Client: This site on Treponema dihydrofolate reductase mixes greasy side chains, charged groups and exposed loop backbone. How does a nanobody cover the greasy parts without leaving polar groups buried and unpaired?

The target sequence is: MIALIAARSKNNVIGKNGRLPWNIPEDLKRFKKLTDGNTVIMGRKTFEDIGAPLVNRFNIVLSRTKKIKTENCITAENFSEALKKAASSDVFIIGGEAVFREALPIVDIMYITEIDAEYSGDTYFPQFELTEFERTEGHKIDTPVPYRYVTYIKKIKIL

The starting nanobody is: QVQLQESGGGLVQAGGSLRLSCAASGRTSELNFMGWFRQAPGTEREFVAAIRLSGGKTYYADSVKGRFTISIDKAKNTVYLQMNSLKPEDTAVYYCAAGESILWLNNAEYWGQGTQVTVSS

Predicted complex (target, then binder):
């Protein structure tokens, strides 16, 4: 299963200056729970922003120029190579903007935290066809920053 | 599960020095970063410094660069913040934080109880 996991604001922001503009600790716990023990795929800039390979996950960094080969972190030149090198049947694409855009045609499911506030940012979640997905939303979580967990499941084409 | 215990806070005159310690215990294998945040009354918690536990890469807020030094004793799972040339504006509760990414250390799962640093003029 190929999954995408992201958090976005009401105005579609996913980051600012290599940081998250919001403070939602429970969303980070959910991210860890969903991805734990699995393969994560990310772009080089996202890897640099995160600062280290994520613990208890097999990390794949998309880059043509960087070389990483450690026990829990490798580089791959493209998605095709990354998917072949995945260490788990479930694979999570974790960003950034360009990597999400490239991944949209191939994902089976998207786990998106939708934050009900606007933020200033410099990176955005890409446009996608809502009609290609079944959208299921959870209840509003009304903490200092209101949000909900939304799942987009790729529709099976019936011929 | 990780527990963080800070120590070393206190009262010091401007221009003085303090060294803070943060000892991590429990499942420390899930940690990549440890760092310090501070909060003065009526303000938001702000980043001070962090260190990557593997390789020792350090990160500093601009307001403390050149005055504060973060270091680690890997054998004790303990991070130190050496604070020199202290100013009254450094007065705050200092919190230790620990997590897997510098990107979201301000949203870290693990925090200490805080230690008060007071700098008198």
């Amino acid at each position: 299963m190929i999954a995408l996991i992201a958090a976005r604001s009401k105005n579609n922001v996913i980051g600012k200056n290599g940081r998250l503009p919001w403070n939602i600790p429970e969303d980070l716990k959910r991210f860890k729970k969903l991805t734990d023990g699995n393969t994560v795929i990310m772009g080089r800039k996202t890897f640099e922003d995160i600062g280290a390979p994520l613990v208890n996950r097999f990390n794949i960094v998309l880059s043509r120029t960087k070389k990483i080969k450690t026990e829990n972190c490798i580089t791959a030149e493209n998605f095709s190579e990354a998917l072949k090198k995945a260490a788990s049947s479930d694979v999570f694409i974790i960003g950034g903007e360009a990597v999400f855009r490239e991944a949209l045609p191939i994902v089976d499911i998207m786990y998106i935290t939708e934050i009900d506030a606007e933020y200033s940012g410099d990176t955005y979640f890409p446009q996608f066809e809502l009609t290609e997905f079944e959208r299921t939303e959870g209840h509003k979580i009304d903490t200092p920053v209101p949000y909900r967990y939304v799942t987009y499941i790729k529709k099976i084409k019936i011929l | 599960q990780v527990q963080l215990q800070e120590s070393g806070g206190g009262l010091v005159q401007a221009g003085g020095s303090l060294r803070l310690s943060c000892a991590a215990s429990g499942r420390t294998s899930e940690l990549n970063f440890m760092g310090w945040f501070r909060q003065a009354p009526g303000t938001e918690r702000e980043f001070v410094a962090a260190i990557r536990l593997s390789g020792g890469k350090t990160y500093y807020a601009d307001s403390v660069k050149g005055r504060f030094t973060i270091s680690i004793d890997k054998a004790k799972n303990t991070v130190y913040l050496q604070m020199n040339s202290l100013k009254p504006e450094d007065t705050a509760v200092y919190y230790c934080a620990a997590g897997e990414s510098i990107l979201w250390l301000n949203n870290a799962e693990y925090w200490g109880q805080g230690t008060q640093v007071t700098v008198s003029s």

Consultant: We can take that step by step, comparing each variant with the reference, meaning the best design so far. All structures and binding changes here are computed, with no measurement to confirm them. Numbering runs sequentially along each chain and follows no antibody scheme.

Client: In the binder's CDR1, N32 rests against target A52 and hydrogen-bonds to the backbone of P53. Does N32F make the binder stick better?

Consultant: No, predicted binding is far worse, and no reliable pose emerges. Phenylalanine cannot make the amide's hydrogen bond, and its ring may be too bulky here.

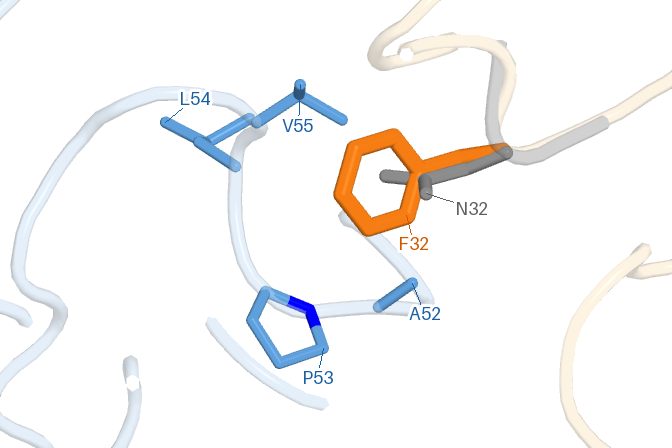
N32F laid onto the earlier design's pose near target A52, P53 and V55, with the old side chain gray, the new one orange and target residues blue. Here and below, any dashes link polar atoms that lie close in one sampled model; the description keeps to bonds found in a majority of the models.

Client: Binder E30 forms a salt bridge with target K32, while L103 in CDR3 lies against target R19, D49 and I50. Tell me whether E30M with L103Y binds better or worse.

Consultant: Worse, by prediction, and the placement is uncertain. Methionine gives up the charge pairing and tyrosine adds bulk, so either could be responsible.

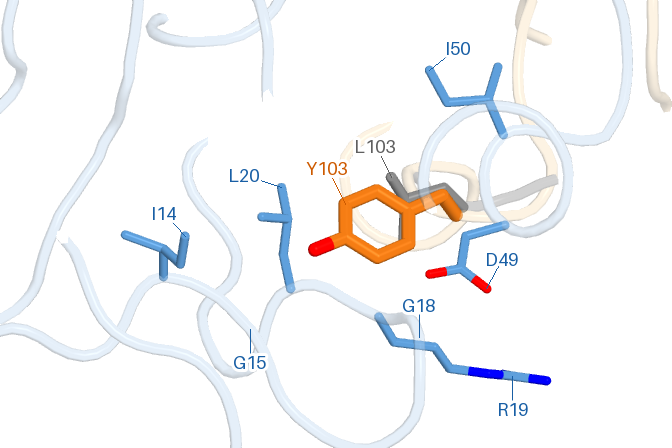
L103Y beside target R19, D49 and I50.

Client: Return to binder N32, with its contacts to target A52 and P53. Assess whether N32L damages binding.

Consultant: It does; modelled binding suffers badly, with no dependable pose. Leucine is close to asparagine in size, so the two substitutions together point to the lost hydrogen bond more than to bulk.

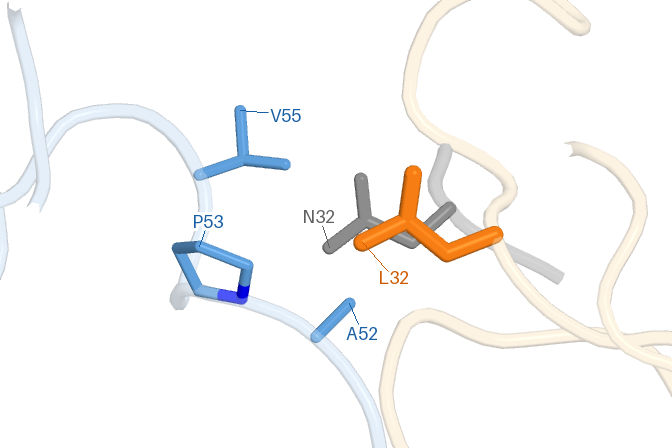
N32L near target A52, P53 and V55.

Client: In CDR3, I102 makes a backbone-to-backbone hydrogen bond with target I50. Binder N107 touches target N23 and L28 and bonds to the backbone of I24. What does I102D with N107S do to affinity?

Consultant: It lowers predicted affinity sharply, and the pose is unresolved. Aspartate may be unwelcome near the target's greasy I50 and acidic D49, but this pair cannot separate the two effects.

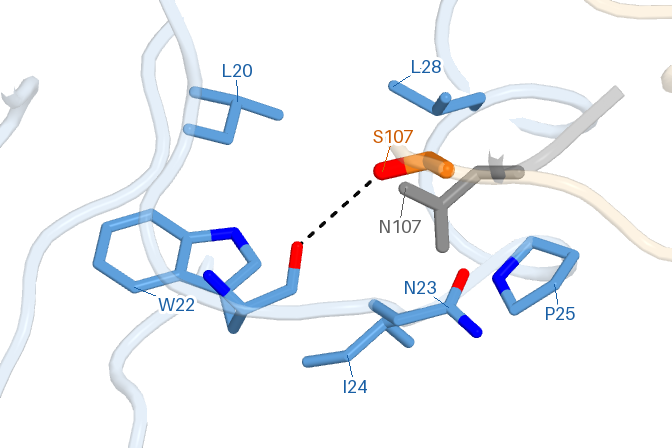
N107S among target N23, I24, P25 and L28.

Client: Does N107K alone, replacing that same asparagine beside target N23, I24 and L28, improve binding?

Consultant: No, computed binding is much worse, without a trustworthy pose. A long, charged lysine probably fits poorly where a short polar group meets the target backbone.

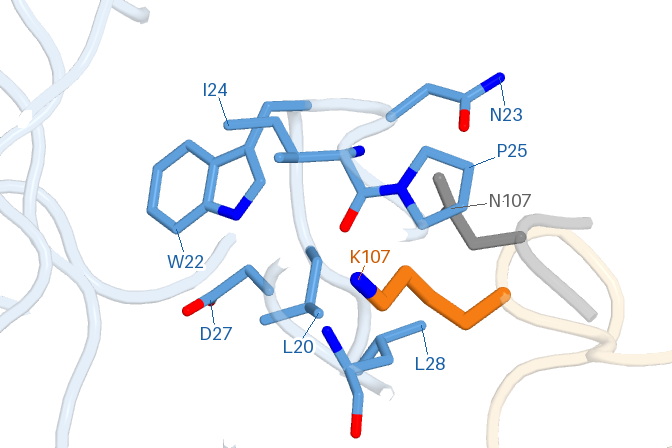
N107K laid onto the earlier design's pose near target N23, I24 and L28.

Client: Binder L103 has only packing contacts with target R19, D49 and I50. Tell me whether L103R comes out better or worse.

Consultant: Far better in the prediction, and it becomes the reference. Arginine keeps that packing, adds G18, forms a salt bridge with D49 and hydrogen-bonds to the backbones of target I14 and G18. Its own backbone bonds with those of L20 and D49. The likely reason is that its long stem preserves the greasy contact while its charged tip reaches polar partners that leucine cannot use.

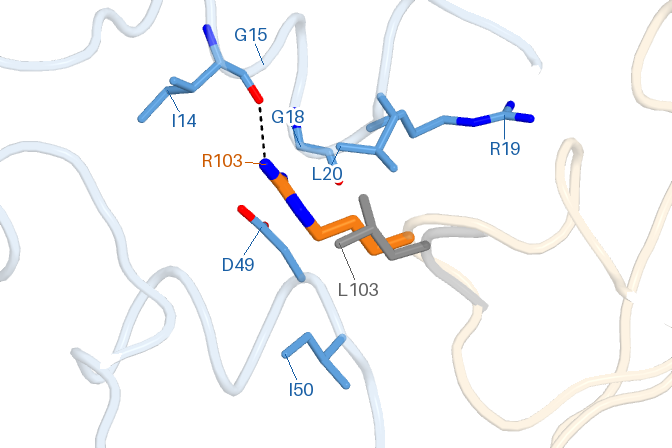
L103R among target I14, G18, R19, L20, D49 and I50.

Client: Binder S101, also in CDR3, sits against target I50 and hydrogen-bonds to its backbone. Assess whether S101T harms binding.

Consultant: It does; expected binding falls steeply, and no convincing pose is found. Threonine retains the hydroxyl, so its extra methyl branch probably crowds a tight spot.

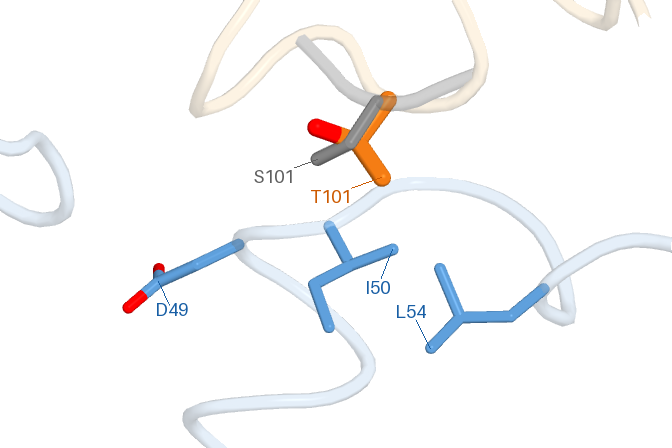
S101T near target D49, I50 and L54.

Client: N106 in the binder's CDR3 only grazes target L20, W22 and N23. What does N106T do to affinity?

Consultant: It lowers modelled affinity a great deal. Threonine keeps just a faint contact with N23. Such slight contacts do not explain so large a loss, though branching might disturb the loop's shape.

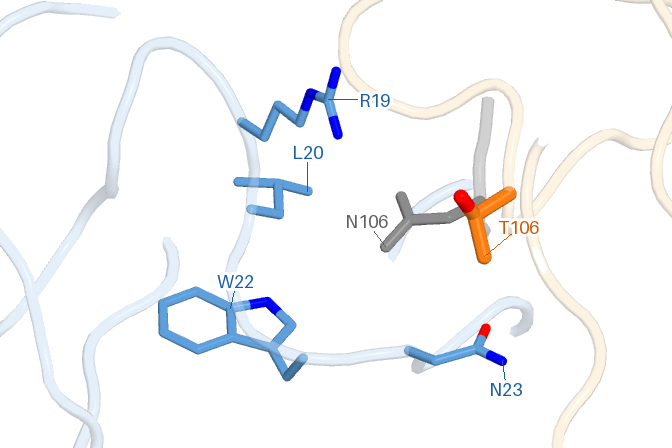
N106T near target L20, W22 and N23.

Client: In CDR1, S29 brushes target V55 and F33 lies against target G51 and A52. Does S29F with F33V tighten binding?

Consultant: No, predicted binding is far weaker, and the binder has no settled position. Valine may be too short to replace the ring, or the new phenylalanine at 29 may interfere.

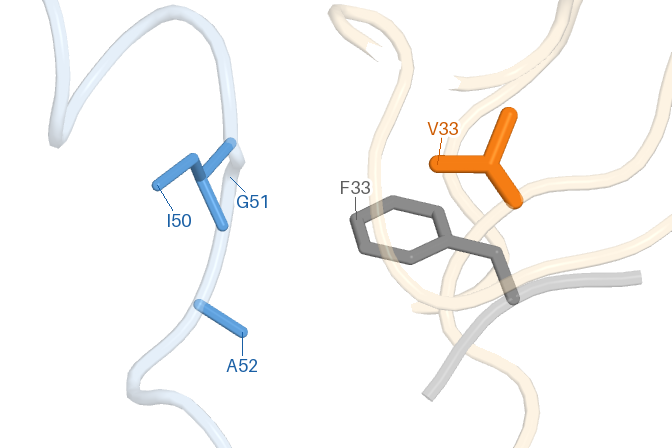
F33V near target I50, G51 and A52.

Client: Binder R103 pairs with target D49 and bonds to backbone at I14, G18, L20 and D49. Tell me whether R103K is better or worse than the reference.

Consultant: Worse, as computed. Lysine still bonds to backbone at G18 and D49 and packs against D49 and I50, but the salt bridge and the bonds to I14 and L20 disappear. Positive charge alone seems insufficient; arginine's broad, flat tip can serve several partners at once.

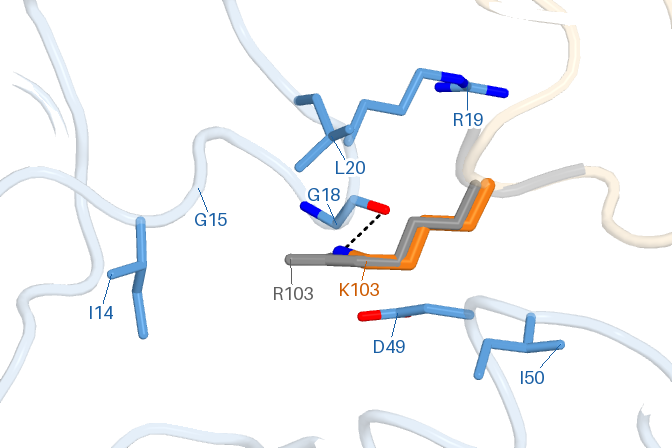
R103K among target I14, G18, L20, D49 and I50.

Client: Binder E30 pairs with target K32, and F33 covers target G51 and A52. Assess whether E30A with F33L hurts binding.

Consultant: It does; predicted binding suffers heavily, leaving no reliable pose. The pair removes both a charge and a flat aromatic face, and either loss could matter.

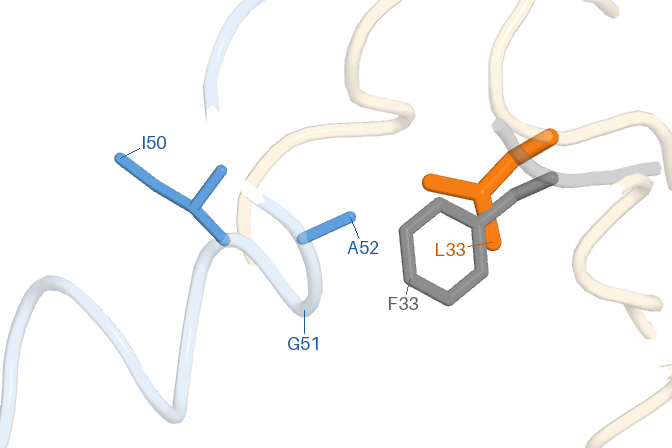
F33L beside target G51 and A52.

Client: E100 in CDR3 rests on target L54 and forms a salt bridge with R57, while binder N106 skims target L20, W22 and N23. What does E100D with N106W do to affinity?

Consultant: Expected affinity drops sharply, and the pose is uncertain. The shorter aspartate may struggle to reach R57, and tryptophan may overfill its space. Neither is tested alone.

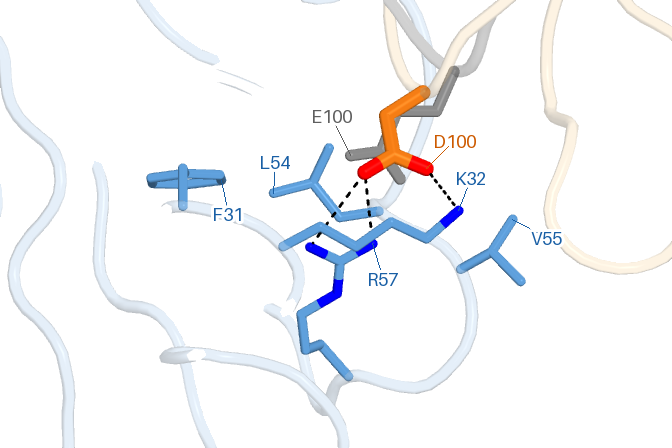
E100D near target L54, V55 and R57.

Client: Binder F33 meets target G51 and A52, and S101 bonds to the backbone of target I50. Does F33W with S101T give a stronger grip?

Consultant: No, the modelled grip is far weaker, with no credible pose. S101T is already very costly alone, so this says little about tryptophan.

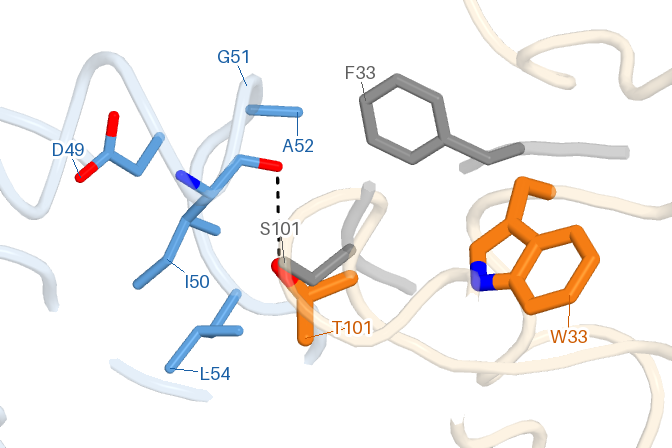
S101T and F33W near target I50, G51, A52 and L54.

Client: Binder I102 bonds backbone to backbone with target I50, and R103 holds its network around target D49. Tell me whether I102P with R103L binds better or worse.

Consultant: Far worse in the prediction, with no secure placement. Restoring leucine undoes the earlier gain. Proline may add to the damage, since it restricts the loop and has no backbone NH to donate.

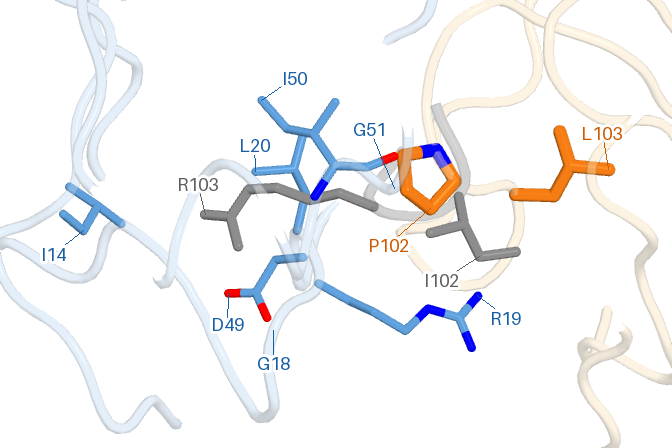
R103L and I102P laid onto the earlier design's pose near target G18, D49 and I50.

Client: Binder S29 hardly reaches target V55, and F33 sits against target G51 and A52. Assess whether S29A with F33W damages binding.

Consultant: It does; computed binding is much poorer, and no pose is dependable. The larger ring is the more obvious suspect, although serine could be helping to shape CDR1.

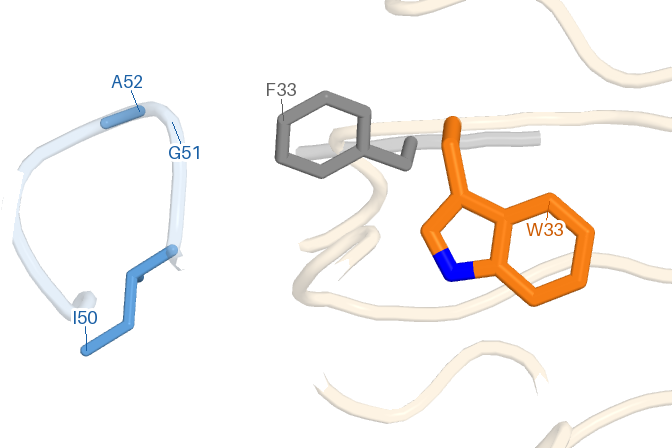
F33W near target I50, G51 and A52.

Client: Binder S101 still touches target I50 and hydrogen-bonds to its backbone. What does S101A do to affinity?

Consultant: It raises predicted affinity, giving a new reference that also carries R103. Alanine loses the hydrogen bond but keeps the packing, and binder I102 now packs against I50 too. Given the threonine result, a small, snug side chain seems to matter more here than a hydroxyl.

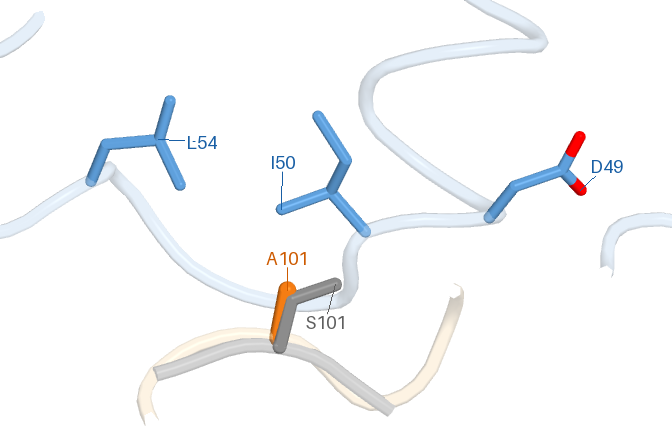
S101A beside target D49, I50 and L54.

Client: In this reference, binder N106 bonds to the backbone of target L20. Binder N107 bonds to the backbones of W22 and I24 and touches N23 and L28. Does N106Q with N107S make the binder stick better?

Consultant: Yes, predicted binding improves, and both changes join the reference. Glutamine bonds to the backbones of L20 and W22 and rests against N23. Serine bonds to N23 and the backbone of I24, and packs against P25 and L28. A longer amide beside a smaller neighbour may fit this loop better, though neither earns the credit alone. Serine's presence here also casts more suspicion on I102D in the earlier pairing, although the background differs.

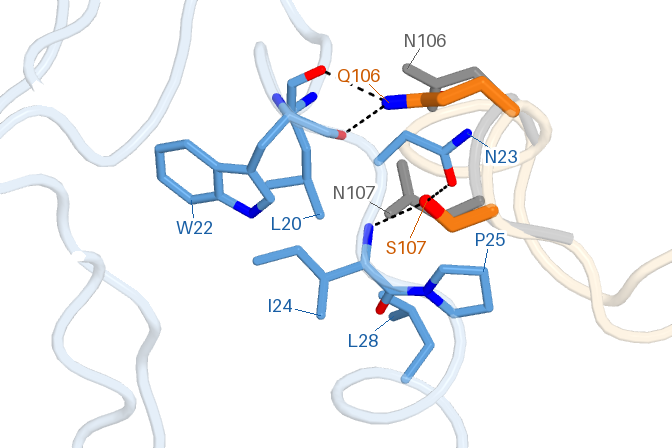
N107S and N106Q along target L20, W22, N23, I24, P25 and L28.

Client: Binder F33 contacts target G51 and A52, and Q106 bonds to the backbones of target L20 and W22. Tell me whether F33V with Q106L is better or worse.

Consultant: Far worse, as modelled. Valine makes no steady contact. Leucine lies against target P21, W22 and N23 without glutamine's hydrogen bonds. Elsewhere, binder N32 loses its hold on A52 and P53, and I102 its packing on I50. Binder R52 gains packing on G51, and S107 a bond to the W22 backbone, which apparently cannot compensate. Either change could drive the loss.

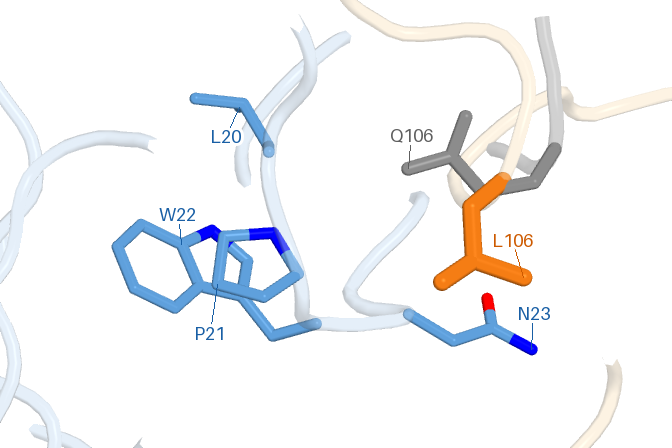
Q106L near target L20, P21, W22 and N23.

Client: Which design stands best overall?

Consultant: The one carrying S101A, L103R, N106Q and N107S. It is predicted to bind far better than the start, and its modelled interface is confident.

Its sequence is: QVQLQESGGGLVQAGGSLRLSCAASGRTSELNFMGWFRQAPGTEREFVAAIRLSGGKTYYADSVKGRFTISIDKAKNTVYLQMNSLKPEDTAVYYCAAGEAIRWLQSAEYWGQGTQVTVSS

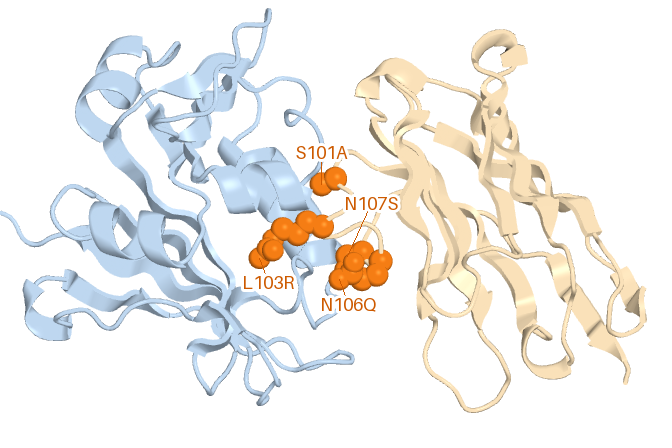
The whole final complex, with the target pale blue, the binder pale orange and side chains that differ from the start as orange spheres.

Client: So what does this target want from a binder?

Consultant: The predictions favor a CDR3 that combines close packing with hydrogen bonds to exposed target backbone. Arginine at binder position 103 gives the largest gain, pairing with D49 and reaching I14 and G18. Around target I50, they favor a small alanine at 101, with I102 supplying packing and a backbone bond. Glutamine at 106 and serine at 107 together suit the target loop from L20 to P25. Binder W104, never varied, covers the greasy patch of L20, L28, F31, I50 and L54.

Around that core, they favor keeping binder N32 for its bond to target P53, and F33 against G51 and A52, where binder R52 also bonds to the G51 backbone. Binder E30 and E100 pair with target K32 and R57. The evidence for F33 and both glutamates comes only from paired changes.

The clearest things to avoid are greasy replacements at binder position 32, threonine at 101 or 106, and lysine at 103 or 107.